# A minibinder against translation initiation factor IF-1

The target is translation initiation factor IF-1 from Verrucomicrobiota: MPGEFTIRAKGIVREYLPPATFLVELANGHRLFARVPFKHRDKVSDIKSDSNVIVEISPTDFSNGVLVLDKD

The starting design is a helical minibinder of 74 residues: MSMRTVARLLLRVARKIERLLEKYKTKRVMRYVDLIVRIIAKNAMTMAMQDPERFRVFVGLAELHLDYLAKDEQ

Structure prediction before any mutation:
């Protein structure tokens, strides 16, 4: 379930895949597509290759995730 | 994928859980651990038999999730 029951992990941005999507590589080498939520669309230009990011991943789909751009 | 390999990978996750629980017993830690345990209980064996690559990805994600939690609880 989004929010309370999602996997969180740190990763590194490897490629920008416009619009608002990035290829992220996790510390164990797993790669996934992470999108920027619409509310943070103004931060897309701040995210570059080799940026350190946090991603949320649904347990039902390990290939897609959401970038965490504000700590809660 | 052999049953021996499945057991070895799941034991790796279980040992990380054990180490985390020795250090932290908060509601948040228990909730994150419960997520991993629930996934394992529901379909880890089926996943390992039907889609070994997805099972390896799950094990890796479970370990990273637990590592993230350990750092965040600091």

The site spans the target's strands and neighbouring loops. Binder helix 3 runs from target F62, in a loop, across strand residues including I7, L26 and I54, and ends near target K10. Binder helix 2 lies alongside, meeting the loop residues F5 and P59 of the target.

All structures here, and all gains and losses in binding, come from computation rather than experiment. Each mutant is compared with the reference, meaning the best design so far, which at first is the starting design.

## The middle of helix 3 and its neighbour on helix 2

L61→M changes a binder leucine that rests against target I7, I57 and F62. The result is a large predicted loss, and the binder can no longer be placed reliably on the target. Methionine is also hydrophobic, so this patch probably depends on leucine's compact, branched shape as well as its greasiness.

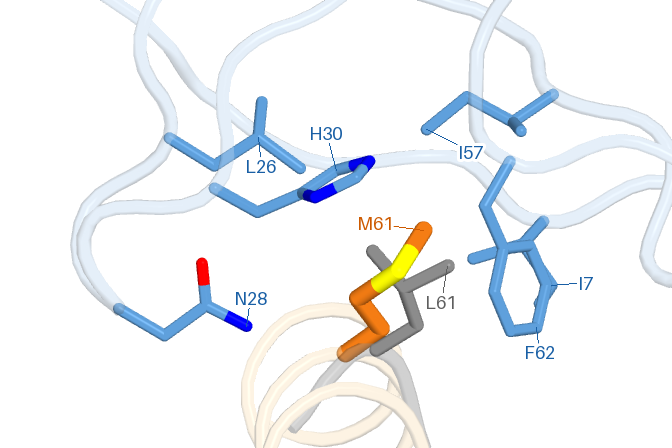
L61→M near target I7, I57 and F62, with the old side chain gray, the new one orange and target residues blue. Only one of the repeated predictions is pictured each time, with dashes for its possible hydrogen bonds; the discussion ignores those that don't recur across predictions.

One turn along, H65→I replaces a histidine that touches target I7 and hydrogen-bonds to the backbone of target R8. This too brings a large predicted loss, with no dependable model of the complex. Isoleucine's side chain cannot form that hydrogen bond, which may help hold the helix against the strand.

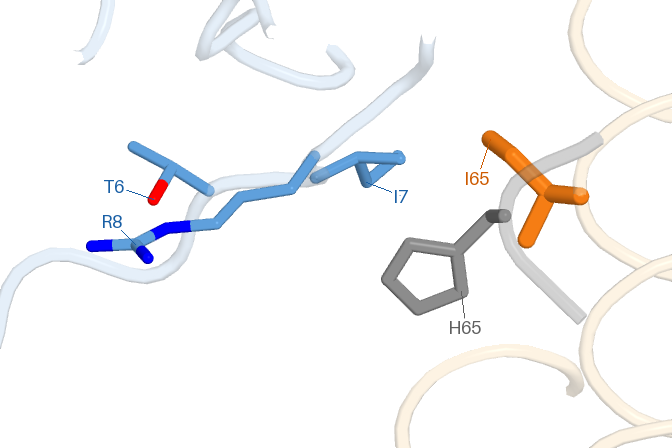
H65→I beside target T6, I7 and R8.

On helix 2, I36→L alters a residue with no consistent target contact. A predicted gain follows, and this mutant becomes the reference. L36 reaches target F5, while binder H65 also picks up F5 and binder L61 adds target H30. Leucine branches farther from the backbone than isoleucine, which likely suits both the helix and the reach to the ring.

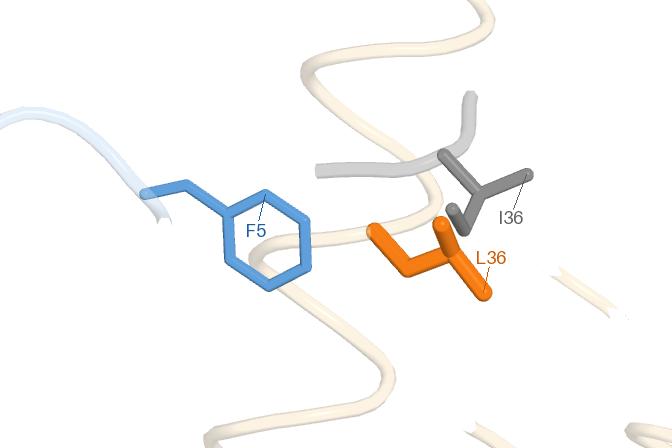
I36→L beside target F5.

## Along helix 3, from the F62 loop to K10

R54→Y changes a binder arginine that lies against target F62 and hydrogen-bonds to the backbone of target T60. The predicted loss is large. Tyrosine still meets F62 and bonds to the backbone of target P59 instead. Elsewhere, binder L61 loses target H30 as other contacts form. These exchanges do not readily explain the size of the loss, though the loop may prefer arginine's flexible, charged tip.

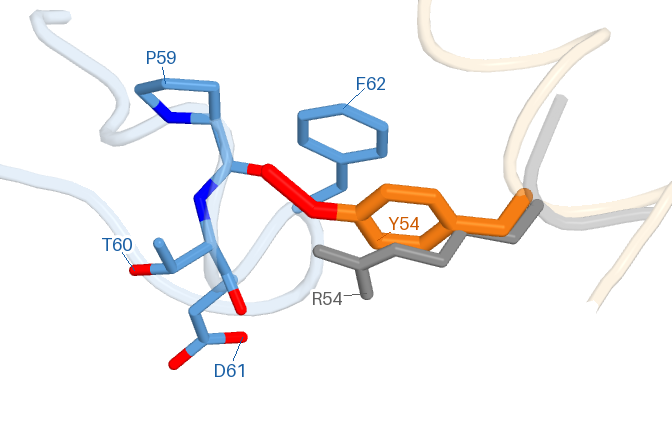
R54→Y at the target loop from P59 to F62.

L36→F and L64→S come together, one at the contact with target F5 and the other where helix 3 meets target L26 and N28. The pair gives a large predicted loss and no well-defined binding arrangement. Phenylalanine could crowd F5, or serine could leave L26 uncovered, but the effects cannot be separated.

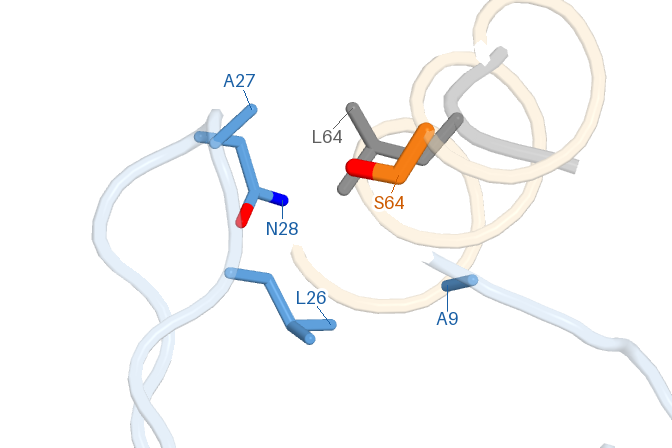
L64→S near target L26, A27 and N28.

R54→P again replaces the arginine that engages target T60 and F62. A large predicted loss results, and the binder's placement becomes uncertain. Proline cannot reproduce arginine's hydrogen bonding, and it may also distort this early part of helix 3.

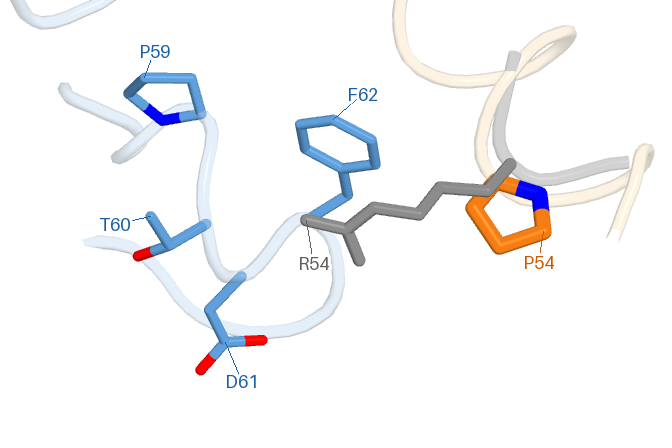
R54→P beside target P59, T60 and F62.

V57→T and K71→D lie far apart on helix 3. The valine touches target H30 and F62, while the lysine sits near another positive charge, target K10. Together they yield a predicted gain, and both are carried into the reference. T57 keeps the valine's contacts, D71 forms a salt bridge with K10, and binder H65 now also leans on target R8. Turning repulsion into attraction is the likeliest explanation, although neither change is tested alone.

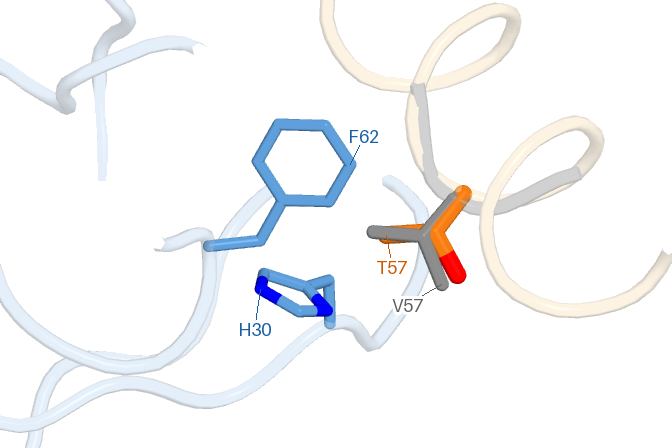
V57→T beside target H30 and F62.

F58→S and L61→H change a binder phenylalanine that meets target F62 and the leucine among target I7, H30, I57 and F62. The mutant suffers a large predicted loss, and no convincing complex emerges. Both changes put polar groups against a mostly nonpolar surface, so either could be responsible.

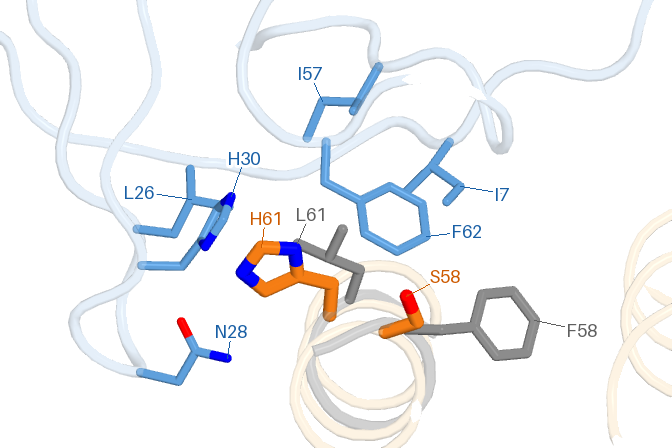
F58→S and L61→H, laid onto the earlier design's pose, near target I7, H30, I57 and F62.

H65→F swaps rings at a position that now touches target F5, I7 and R8 and bonds to the R8 backbone. The outcome is a large predicted loss. Phenylalanine keeps those neighbours but lacks the hydrogen bond. Binder L36 also loses F5, and binder R54 loses a bond it has in the reference to the backbone of target P59. Taken with H65→I, this suggests that nonpolar contact cannot replace histidine's bond.

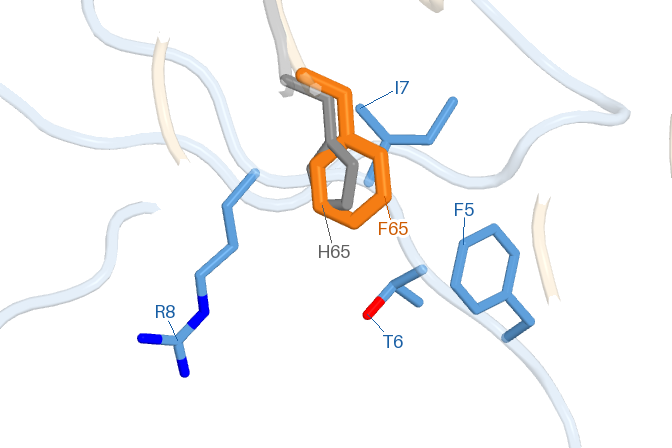
H65→F beside target F5, I7 and R8.

L61→T puts a smaller, polar residue in place of the leucine contacting target I7, H30, I57 and F62. Binding shows a large predicted loss. Threonine hydrogen-bonds to target N28 but gives up the leucine's contacts, and binder L35, L36 and I39 all lose touch with target F5. The new bond apparently cannot repay the lost hydrophobic burial.

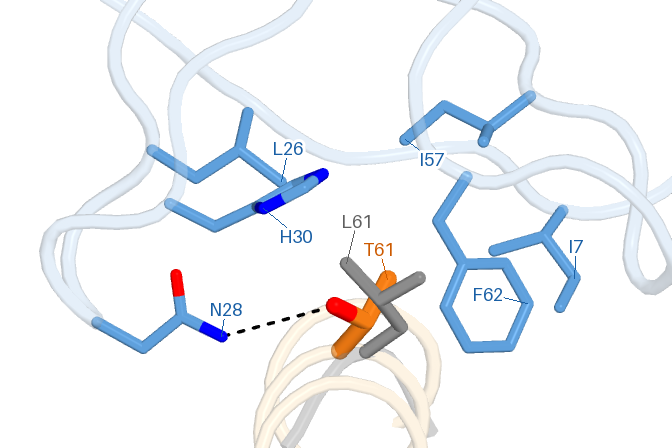
L61→T among target I7, N28, H30, I57 and F62.

L64→T changes only the leucine lying against target L26 and N28. That is enough for a large predicted loss, leaving the binding geometry unresolved. Threonine is probably too short and polar to cover this patch, a reading that also fits the earlier mutant containing L64→S.

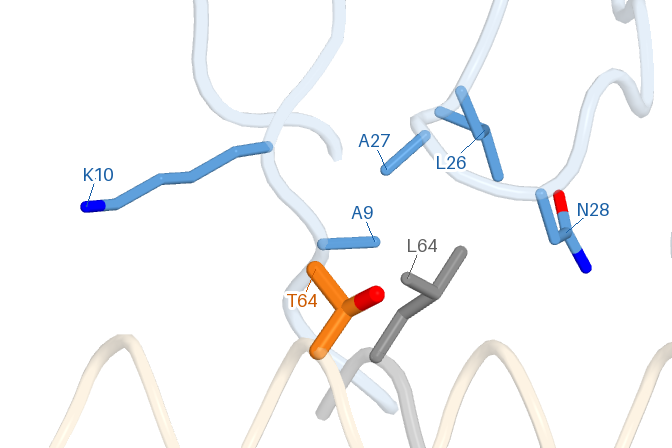
L64→T near target A9, L26 and N28.

V6→A, at a helix 1 position with no regular target contact, is paired with R54→G, which removes the side chain touching target F62 and bonding to the P59 and T60 backbone. The predicted loss is again large. A6 makes no regular contact either, and G54 only grazes F62. Losing the hold on the loop seems the likelier cause, but an effect of V6→A on the binder's fold cannot be excluded.

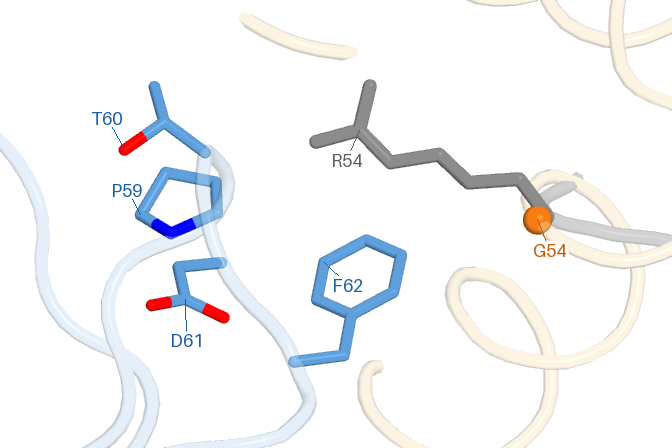
R54→G beside target P59, T60 and F62.

## The F5 patch and the strand surface around I54

I39→Y changes a helix 2 residue that touches target F5 and P59 in the reference. It produces a large predicted gain, and the mutant becomes the reference. Y39 keeps the same partners, while binder R28 gains a salt bridge to target D72 and binder L35 reaches target P2 and E4. Binder H65 gives up F5. The broad ring may fit better against phenylalanine and proline, settling helix 2 against the target.

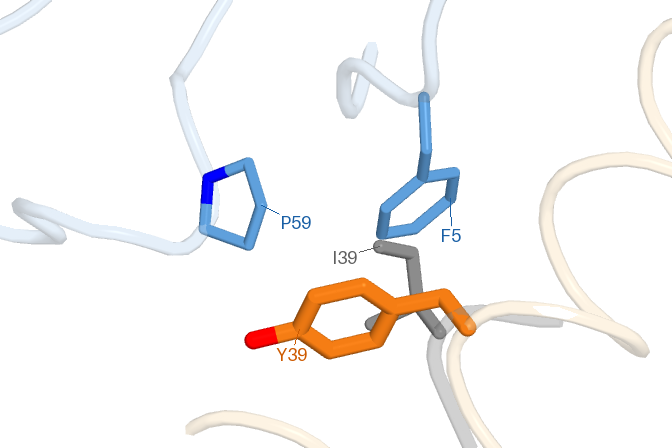
I39→Y beside target F5 and P59.

Y68→W enlarges the helix 3 ring that rests on target R8 and I54. Predicted binding is essentially unchanged, so the reference keeps tyrosine. Tryptophan meets the same residues, suggesting that this surface accepts a bigger ring without rewarding it.

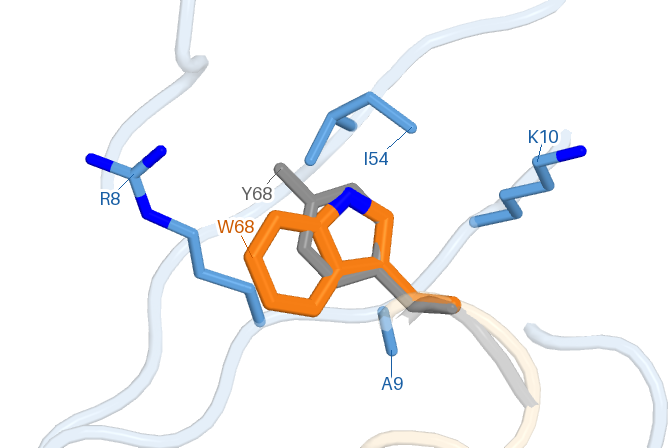
Y68→W near target R8, K10 and I54.

L36→V shortens the binder leucine touching target F5. This gives a predicted loss. Valine still reaches F5, but the salt bridge from binder R28 to target D72 disappears, as does the packing of binder L35 against target E4 and binder D71 against target K10. Like the original isoleucine, valine branches next to the backbone and may seat the helix less well.

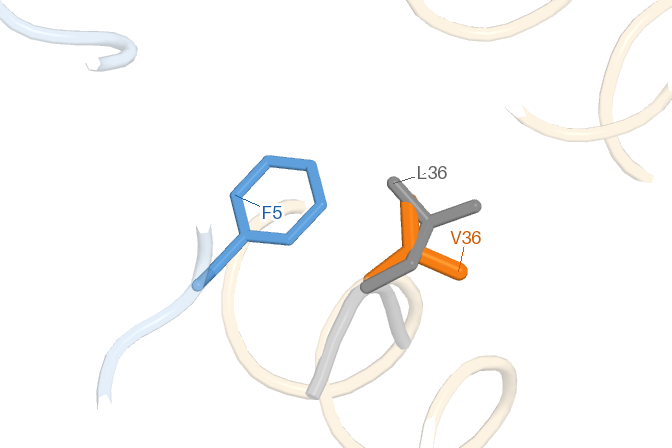
L36→V beside target F5.

H65→F and Y68→F remove polar groups from two binder rings. The histidine touches target I7 and R8 and bonds to the R8 backbone, while the tyrosine meets target R8 and I54. The combination brings a predicted loss. F65 adds target F5 and F68 adds target A9 and K10, but the backbone bond is gone, along with binder R28's salt bridge and binder L35's contact with target P2. The loss is milder than for H65→F alone, but the reference also differs, so Y68→F cannot be credited.

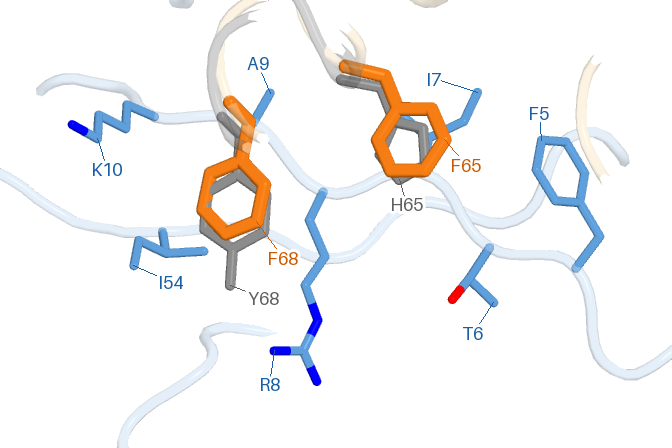
H65→F and Y68→F near target F5, I7, R8, K10 and I54.

Y68→D replaces the ring over target R8 and I54 with a short acid. A large predicted loss follows. Aspartate only brushes target R8, A9 and K10, and helix 2 loses contacts with target P2, E4 and D72. Despite the positive residues nearby, this position appears to need a broad packing surface more than a negative charge.

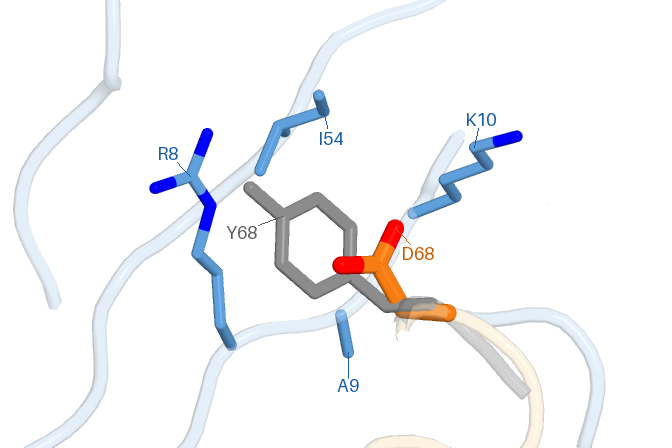
Y68→D near target R8, A9, K10 and I54.

L36→Q puts an amide where leucine meets target F5. The result is a predicted loss. Glutamine maintains that contact, but binder R28 loses its salt bridge to target D72. A polar tip is probably a poorer partner for the phenyl ring, though the contacts do not show why the bridge breaks.

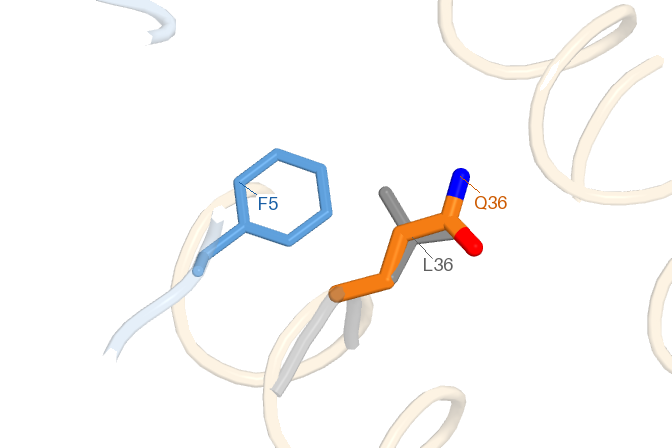
L36→Q beside target F5.

## The whole interface

The best design carries I36→L, I39→Y, V57→T and K71→D, which amount to a large predicted gain over the start, and its complex is modelled with confidence.

Its sequence is: MSMRTVARLLLRVARKIERLLEKYKTKRVMRYVDLLVRYIAKNAMTMAMQDPERFRTFVGLAELHLDYLADDEQ

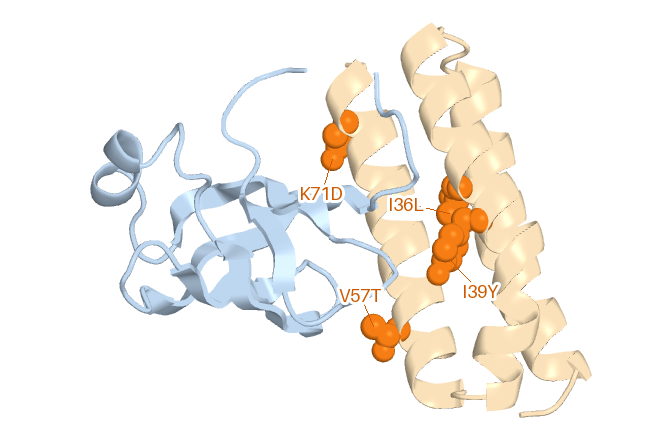
The whole final complex, with the target pale blue, the binder pale orange and side chains that differ from the start as orange spheres.

The predictions favor a binder whose helix 3 presents a closely fitted hydrophobic face, with L61 against target I7, H30 and F62, L64 against target L26 and N28, and probably F58 against target F5 and F62. On either side, they favor side chains that hydrogen-bond to the target's backbone: R54 to P59 and T60, and H65 to R8. Binder position 68 is best given a large aromatic, either tyrosine or tryptophan. An acid at 71 appears to suit target K10, though that evidence is shared with V57→T.

On helix 2, the predictions favor leucine at 36 against target F5 and tyrosine at 39 against target F5 and P59. They argue against isoleucine, valine or glutamine at 36, small polar residues at 61, 64 or 68, and even methionine at 61. They also disfavor trading R54 or H65 for side chains that touch the same surface without making the same backbone bonds.